# Nanobody design against a Flavobacteriaceae D-alanyl-D-alanine carboxypeptidase

Target, D-alanyl-D-alanine carboxypeptidase from unclassified Flavobacteriaceae: MNRFEFISSIIGASIKISSNSIFFNQKENNPLLIGKGFPDLNKGPIKILKSVELKFNQMKNAAKKEGINIKIVSGYRSFQRQKLIWNKKYLNNQKQGLNPIENINKIIQYSTIPGTSRHHWGTEIDIINENHNIKGDLLLEKNYYNNSFEALRLWMEKNSYKYGFILPYTKDKNRSGFLYEPWHYSYSKLSIPFLKEYIQLKMIDKIYDPEILGIEMLTKDFLYEYQKKFILGIDKNLLF

Starting nanobody, numbered sequentially along the chain: EVQLVESGGGLVQAGGSLRLSCVASGITLSIVFQAWYRQPPGNERDWVATILSDRLFYADSVKGRFTVSRDNAKNTLYLQMNSLEPEDTATYYCWDFFNRIWGQGTLVTVSS

Co-folded model of the target and the binder:
Amino acid sequence: MNRFEFISSIIGASIKISSNSIFFNQKENNPLLIGKGFPDLNKGPIKILKSVELKFNQMKNAAKKEGINIKIVSGYRSFQRQKLIWNKKYLNNQKQGLNPIENINKIIQYSTIPGTSRHHWGTEIDIINENHNIKGDLLLEKNYYNNSFEALRLWMEKNSYKYGFILPYTKDKNRSGFLYEPWHYSYSKLSIPFLKEYIQLKMIDKIYDPEILGIEMLTKDFLYEYQKKFILGIDKNLLF
Amino acid sequence: EVQLVESGGGLVQAGGSLRLSCVASGITLSIVFQAWYRQPPGNERDWVATILSDRLFYADSVKGRFTVSRDNAKNTLYLQMNSLEPEDTATYYCWDFFNRIWGQGTLVTVSS
């Protein structure tokens, strides 16, 4: 979409766009929003934006004073990593006998289409309480209710907003989109403007990759309804 | 309230035809991905047909005999069933993918 390549480039003239120009410096594409490129990630084993890590550490320190040791188990996810996750699920479902339509339906209930994940932004954290060992899958709702991670859940519900962290996938029955995820928090100061830019730049039109299994089911109409129902199907306090 | 209401079922002789309708209400737009399923007596629900935008997909057992279509102005999904066989006897359901809602079903009985 090169009509937004900033007027100096689109008009075929190498003109200086002043800082007070009405506009010619708007990006037409931001690959970081779909998990491509090189975001400014921390150095730890679980990647998140450095600015998000600063706020996370403040929150972690506060929780530790109340006996809760918050640990991030998932953060930044590249386009390529999300594609690998998607394709592995697709192949497994295909071996189970699902046709392509049934396959897509099963995957998208708990996994995002590559290029649509909030984890691509480096603003999202999946968290547990490091003080407890759980056998098996950690990120299950049952672990946060009457179980090892309940105190973490209650602390986050009361306190996380003070550090800018908001739960995108709530229990609200009127919310469309992904099911409730008590482990998943979003740093709103960055994720809200990133969501706004994602919508404004129509990044949903820029996620095509022929290596995504089932890509032929992901038509433009499907993807825009997916944006409406899933990408925007989050807590209202994370919308713009 | 969002709801899907199927109609057009009934008793038909083998070789006959029926046209099922599924009327969506509470949502008037963007029925992008809808499907027909059927549940034969005493069995699990089976996938029958899907319309995804302008693309049509059919189970092998109905291909060539059934046709799915959609009328966006009427907010209605259709299933045209030709050359019906006794194994087509089932309760037929429409399903809206993005709203994750089923209709109440319409019974089709095909007698020999």

The structures and binding effects described here are plausible, but all were computed and none was measured.

## The aromatic side chains of the CDRs

The first mutant, Phe33Tyr in the binder's CDR1, was predicted to improve binding and became the running best. Both rings lay against target Ile101 and Phe222, so a hydroxyl was added without giving up that hydrophobic contact. Elsewhere, binder Leu52 left target Met217 and binder Trp95 left target Asn105. These changes do not explain the gain.

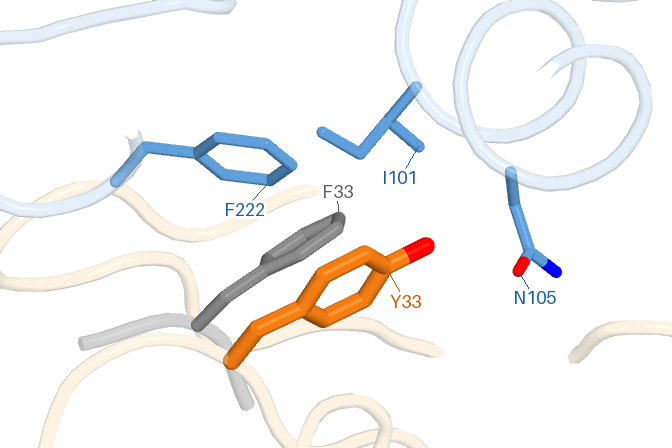
Phe33Tyr beside target Ile101, Asn105 and Phe222, with the old side chain in gray, the new one in orange and target residues in blue. In every panel, a dashed line is a polar contact in that particular model; the description keeps to bonds found in a majority of the models.

Phe97Tyr, in CDR3, was predicted to impair binding and was not kept. Phenylalanine had touched target Asn105 and Ile108, whereas tyrosine touched Ile108 and Phe230. The more polar ring may have suited these neighbors less well, even though binder Tyr33 gained a hydrogen bond to target Asn105.

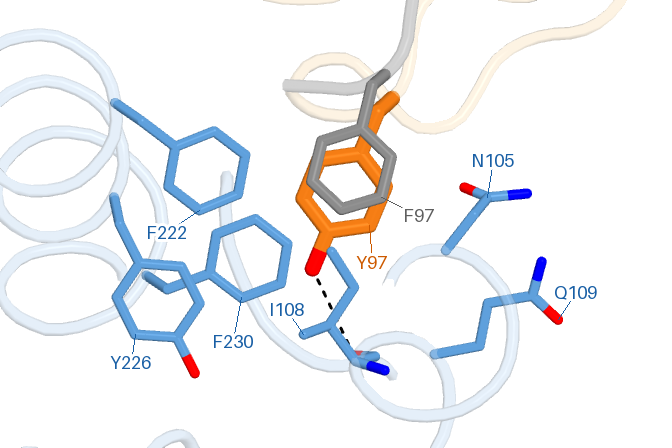
Phe97Tyr among target residues including Asn105, Ile108 and Phe230.

In CDR2, Phe57Gln was predicted to be severely damaging. The ring had rested on target Met217, while glutamine met Ile101 instead, and binder Tyr37 lost its hydrogen bond to target Asn105. Aromatic rings pair well with methionine, and a polar amide was probably a poor substitute.

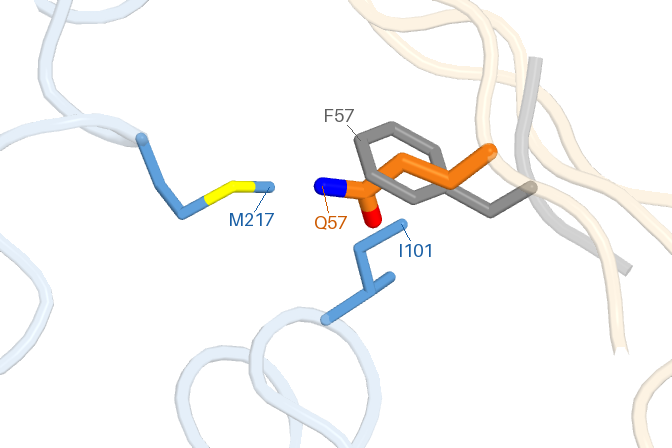
Phe57Gln with target Ile101 and Met217.

Phe98Leu, in CDR3, was predicted to impair binding greatly. The phenylalanine had been surrounded by target Phe222, Glu225, Tyr226, Lys229 and Phe230, an aromatic-rich helical surface. With leucine, the binder could not be placed reliably, suggesting that hydrophobicity alone was not enough here.

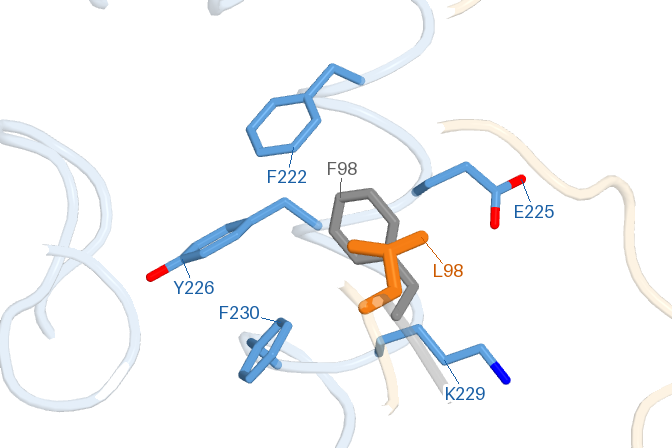
Phe98Leu with target Phe222, Glu225, Tyr226, Lys229 and Phe230.

## The target surface from Met217 to Phe230

For Leu52Val in CDR2, the predicted effect was strongly damaging. Leucine had reached target Phe222, but the shorter valine only grazed Ile101, Met217 and Phe222. Binder Ser53 gained a hydrogen bond to target Thr219, while binder Tyr37 lost its bond to Asn105. The shorter reach probably left this hydrophobic patch loosely filled.

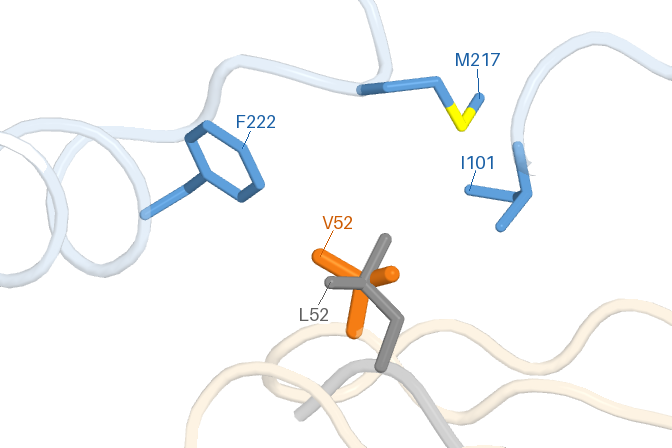
Leu52Val with target Ile101, Met217 and Phe222.

The binder mutation Phe98Asp was predicted to be highly damaging. No dependable model of the complex emerged, so the new contacts are unknown. Although target Lys229 offered a possible charge partner, a small carboxylate would be expected to replace the ring poorly beside Phe222, Tyr226 and Phe230.

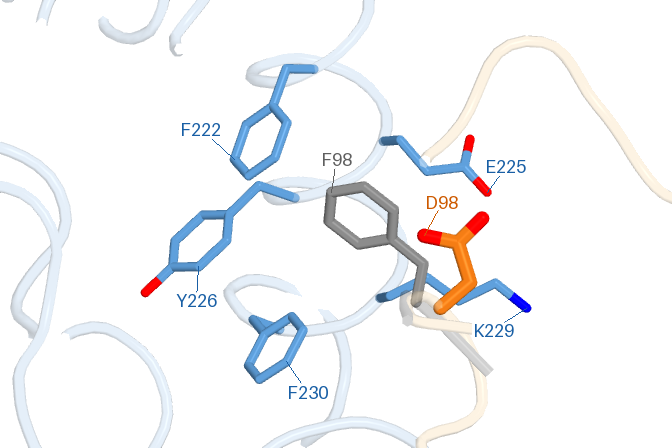
Phe98Asp laid onto the earlier design's pose, with target Phe222, Glu225, Tyr226, Lys229 and Phe230.

Phe98Ile was predicted to impair binding sharply. Isoleucine is hydrophobic, but it branches near the backbone and lacks the flat face that phenylalanine had offered the target's aromatic residues. The binder's placement became uncertain, so a mismatch of shape is only an inference.

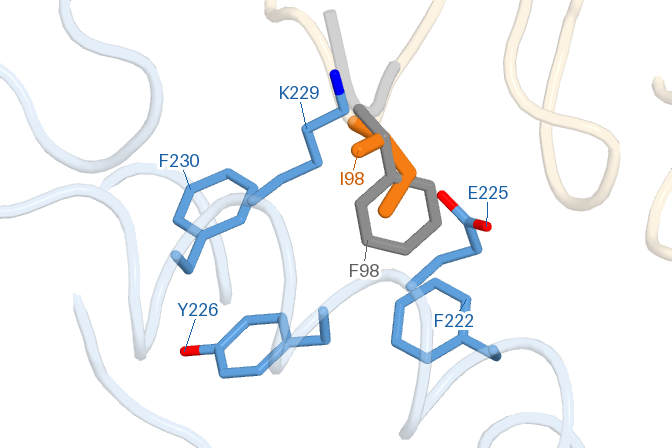
Phe98Ile among target residues including Phe222, Tyr226 and Phe230.

Next along CDR3, Asn99Glu was predicted to be tolerated, with about the same binding as the running best, and was not carried forward. A hydrogen bond to target Lys229 became a salt bridge, and binder Phe97 shifted from target Asn105 to Phe222. The cost of stripping water from the charges may have offset their attraction.

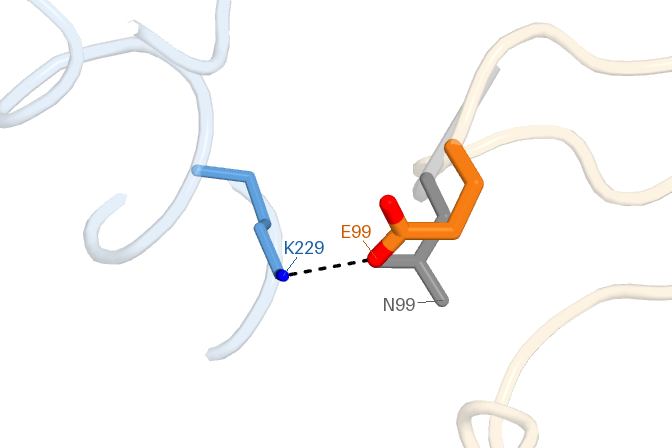
Asn99Glu with target Lys229.

Ser53Arg, in CDR2, was predicted to be damaging. Serine had only brushed target Asp221 in the running best, whereas arginine lay against it and formed a salt bridge. The added contact does not account for the outcome, though confining a long, flexible side chain may have cost more than it returned.

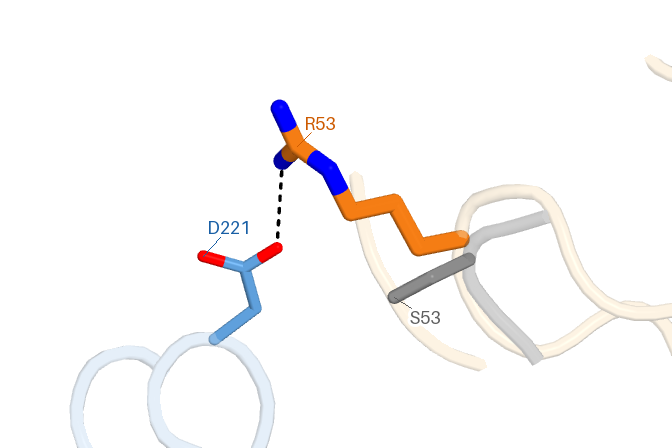
Ser53Arg with target Asp221.

With Phe98Val in CDR3, binding was predicted to be greatly impaired. The mutant had no trustworthy bound arrangement. Valine was presumably unable to span target Phe222, Tyr226 and Phe230 as the ring had, in keeping with the other nonaromatic replacements here.

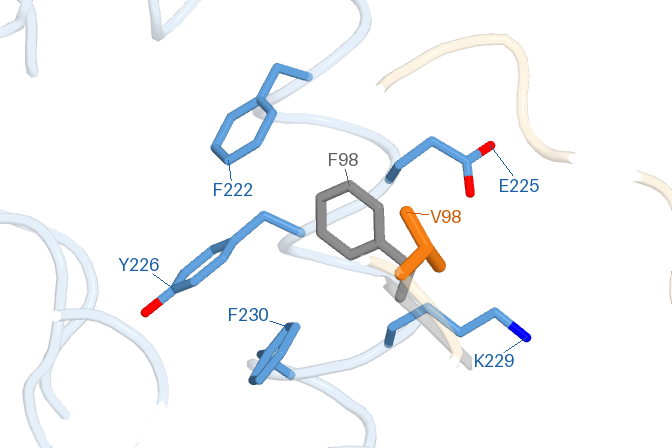
Phe98Val among target residues including Phe222, Tyr226 and Phe230.

## Around target Ile101 and Glu225

Tyr33Gly, in CDR1, was predicted to be very damaging. It removed the ring that had covered target Ile101 and Phe222, and the complex could no longer be modelled with confidence. Glycine probably left a gap between these two target helices and may also have loosened the loop.

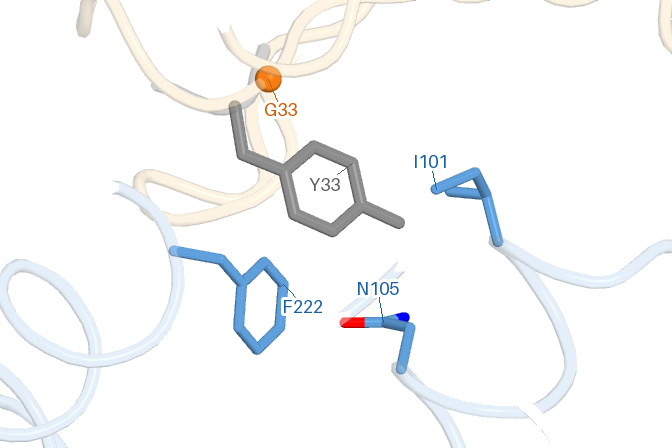
Tyr33Gly with target Ile101, Asn105 and Phe222.

The CDR2 mutation Thr50Asp was predicted to impair binding severely. Threonine had sat against target Ile101, and with aspartate the binder found no convincing position. A likely reason is that threonine's methyl group suits an isoleucine neighbor, while a charge is costly to bury there.

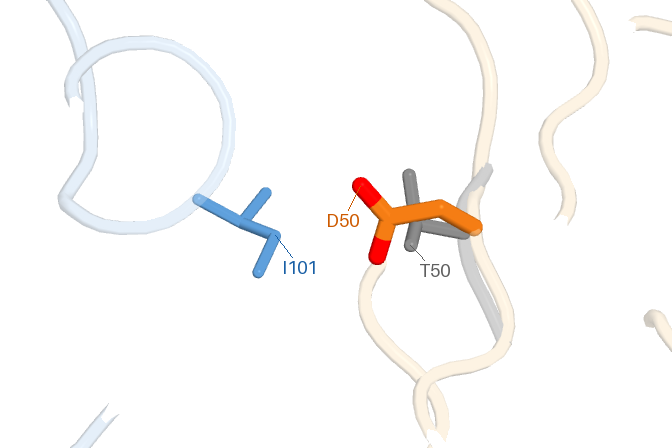
Thr50Asp laid onto the earlier design's pose, with target Ile101.

Ile31Pro, in CDR1, was predicted to be highly advantageous and joined Tyr33 in the running best. Isoleucine had made no consistent contact with the target, whereas proline settled against target Glu225. Because proline restricts its own backbone, it may also have held CDR1 in a shape suited to the interface.

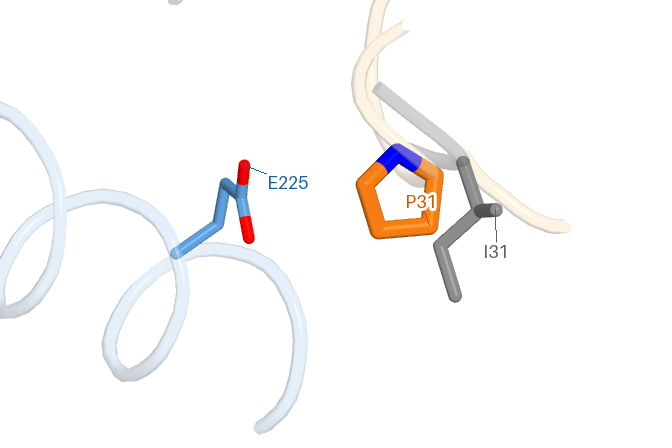
Ile31Pro with target Glu225.

## Around target Ile108 and Asp221

Phe97Tyr, now made in the binder carrying Pro31, was predicted to be damaging. Tyrosine kept the contacts with target Ile108 and Phe230 and added a hydrogen bond to the Ile108 backbone, but it left Asn105. Binder Tyr37 also lost its hydrogen bond and packing with target Glu102, so the new bond may have come at the expense of the surrounding fit.

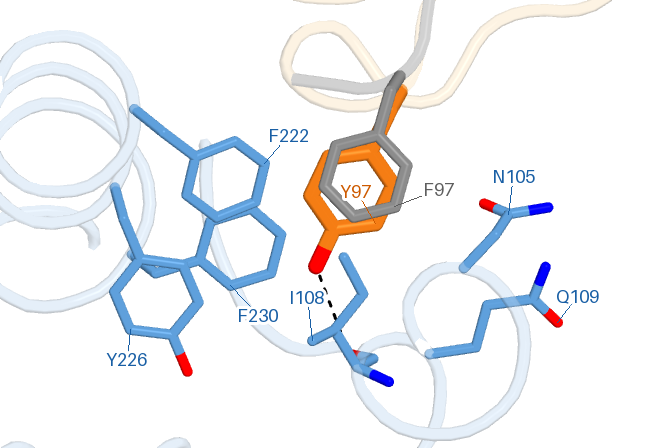
Phe97Tyr with target residues including Asn105, Ile108, Gln109 and Phe230.

In CDR2, Ser53Ala was predicted to impair binding greatly. In this running best, serine formed a hydrogen bond to target Asp221, which alanine scarcely reached. New contacts elsewhere, including binder Val32 with Asp221, did not make up the difference. Together with the arginine mutant, this suggests that the site favors a small hydrogen bond donor.

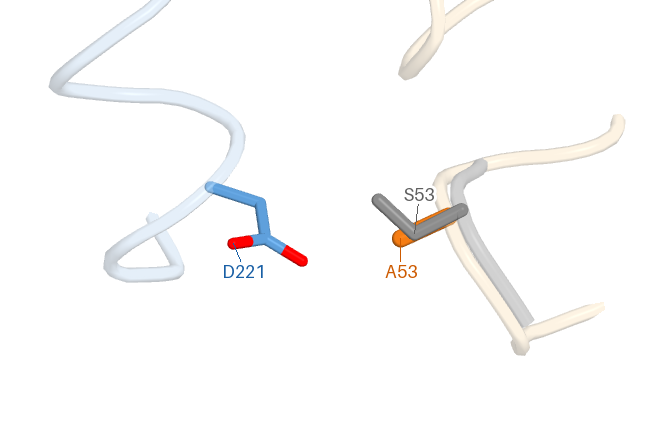
Ser53Ala with target Asp221.

The predicted effect of Phe97Asn in CDR3 was strongly damaging. The ring had leaned on target Asn105, Ile108 and Phe230, while asparagine made only glancing contact with Asn105, Ile108 and Gln109. Hydrogen bonds from binder Tyr37 to target Asn105 and from binder Arg55 to the target Glu216 backbone also disappeared. A small polar side chain probably left the site underfilled.

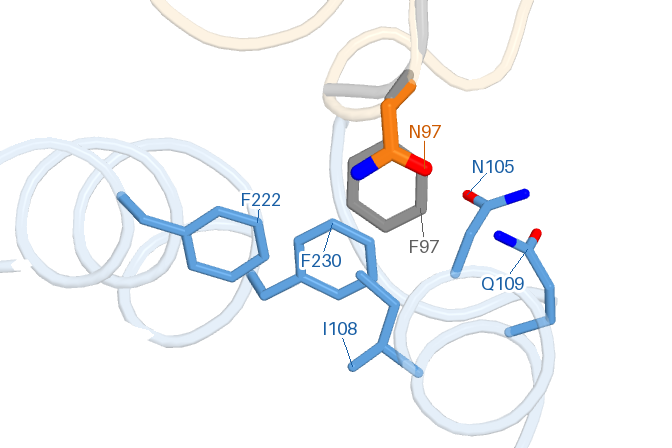
Phe97Asn with target Asn105, Ile108, Gln109, Phe222 and Phe230.

Phe97Leu was predicted to improve binding and became the running best. Leucine stayed against target Asn105 and Ile108 and exchanged Phe230 for Phe222. Binder Trp95 gained a hydrogen bond to target Asn105 and contact with Gln109. Binder Tyr33 left target Phe222 and bonded to the Ile101 backbone, while binder Tyr37 parted from target Glu102. Unlike tyrosine or asparagine, leucine added no polar group, and its smaller size may have let its neighbors settle more favorably.

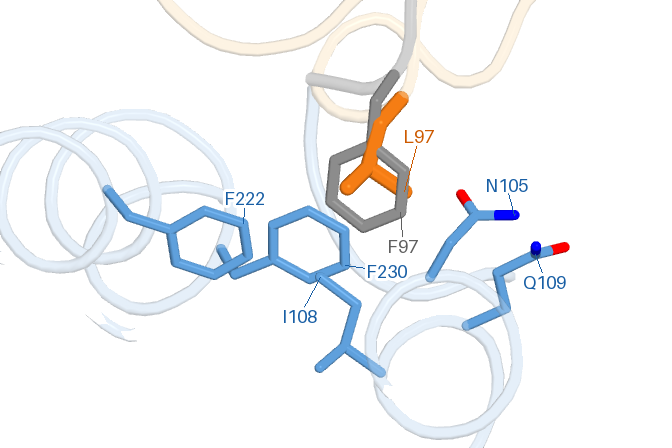
Phe97Leu with target Asn105, Ile108, Gln109, Phe222 and Phe230.

## The whole interface

The best design overall carried Ile31Pro, Phe33Tyr and Phe97Leu, which together were predicted to improve binding greatly over the start.

Final sequence: EVQLVESGGGLVQAGGSLRLSCVASGITLSPVYQAWYRQPPGNERDWVATILSDRLFYADSVKGRFTVSRDNAKNTLYLQMNSLEPEDTATYYCWDLFNRIWGQGTLVTVSS

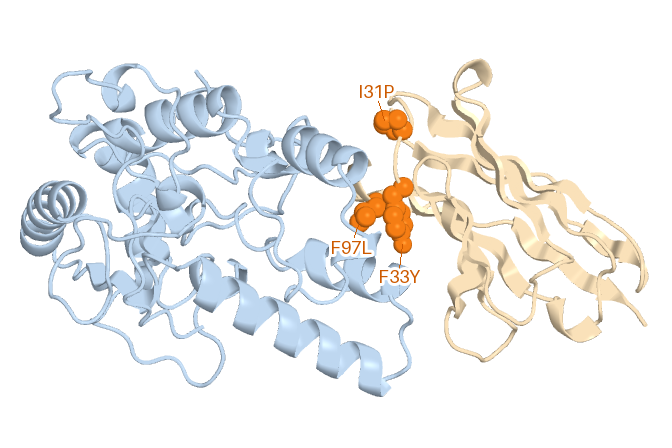
The final complex, with the target in pale blue, the binder in pale orange and the side chains changed by Ile31Pro, Phe33Tyr and Phe97Leu as orange spheres.

The predictions favor a binder that covers the hydrophobic surface around target Ile101, Ile108, Met217, Phe222, Tyr226 and Phe230. In CDR3, they favor phenylalanine at 98 against the target's aromatic cluster and a compact hydrophobic leucine at 97. In CDR1, they favor proline at 31 beside target Glu225 and tyrosine at 33 over Ile101. In CDR2, they favor keeping Thr50, Leu52 and Phe57 on the target's Ile101, Met217 and Phe222 patch, with Ser53 as a small donor to Asp221.

The same predictions argue against aliphatic or acidic replacements at binder position 98, polar groups at 97 or 57, shorter side chains at 33 or 52, an acid at 50 and loss of the hydroxyl at 53. New salt bridges brought no predicted advantage, being tolerated at 99 and damaging at 53, so the predictions favor matching a side chain's size and shape to its site over adding charge.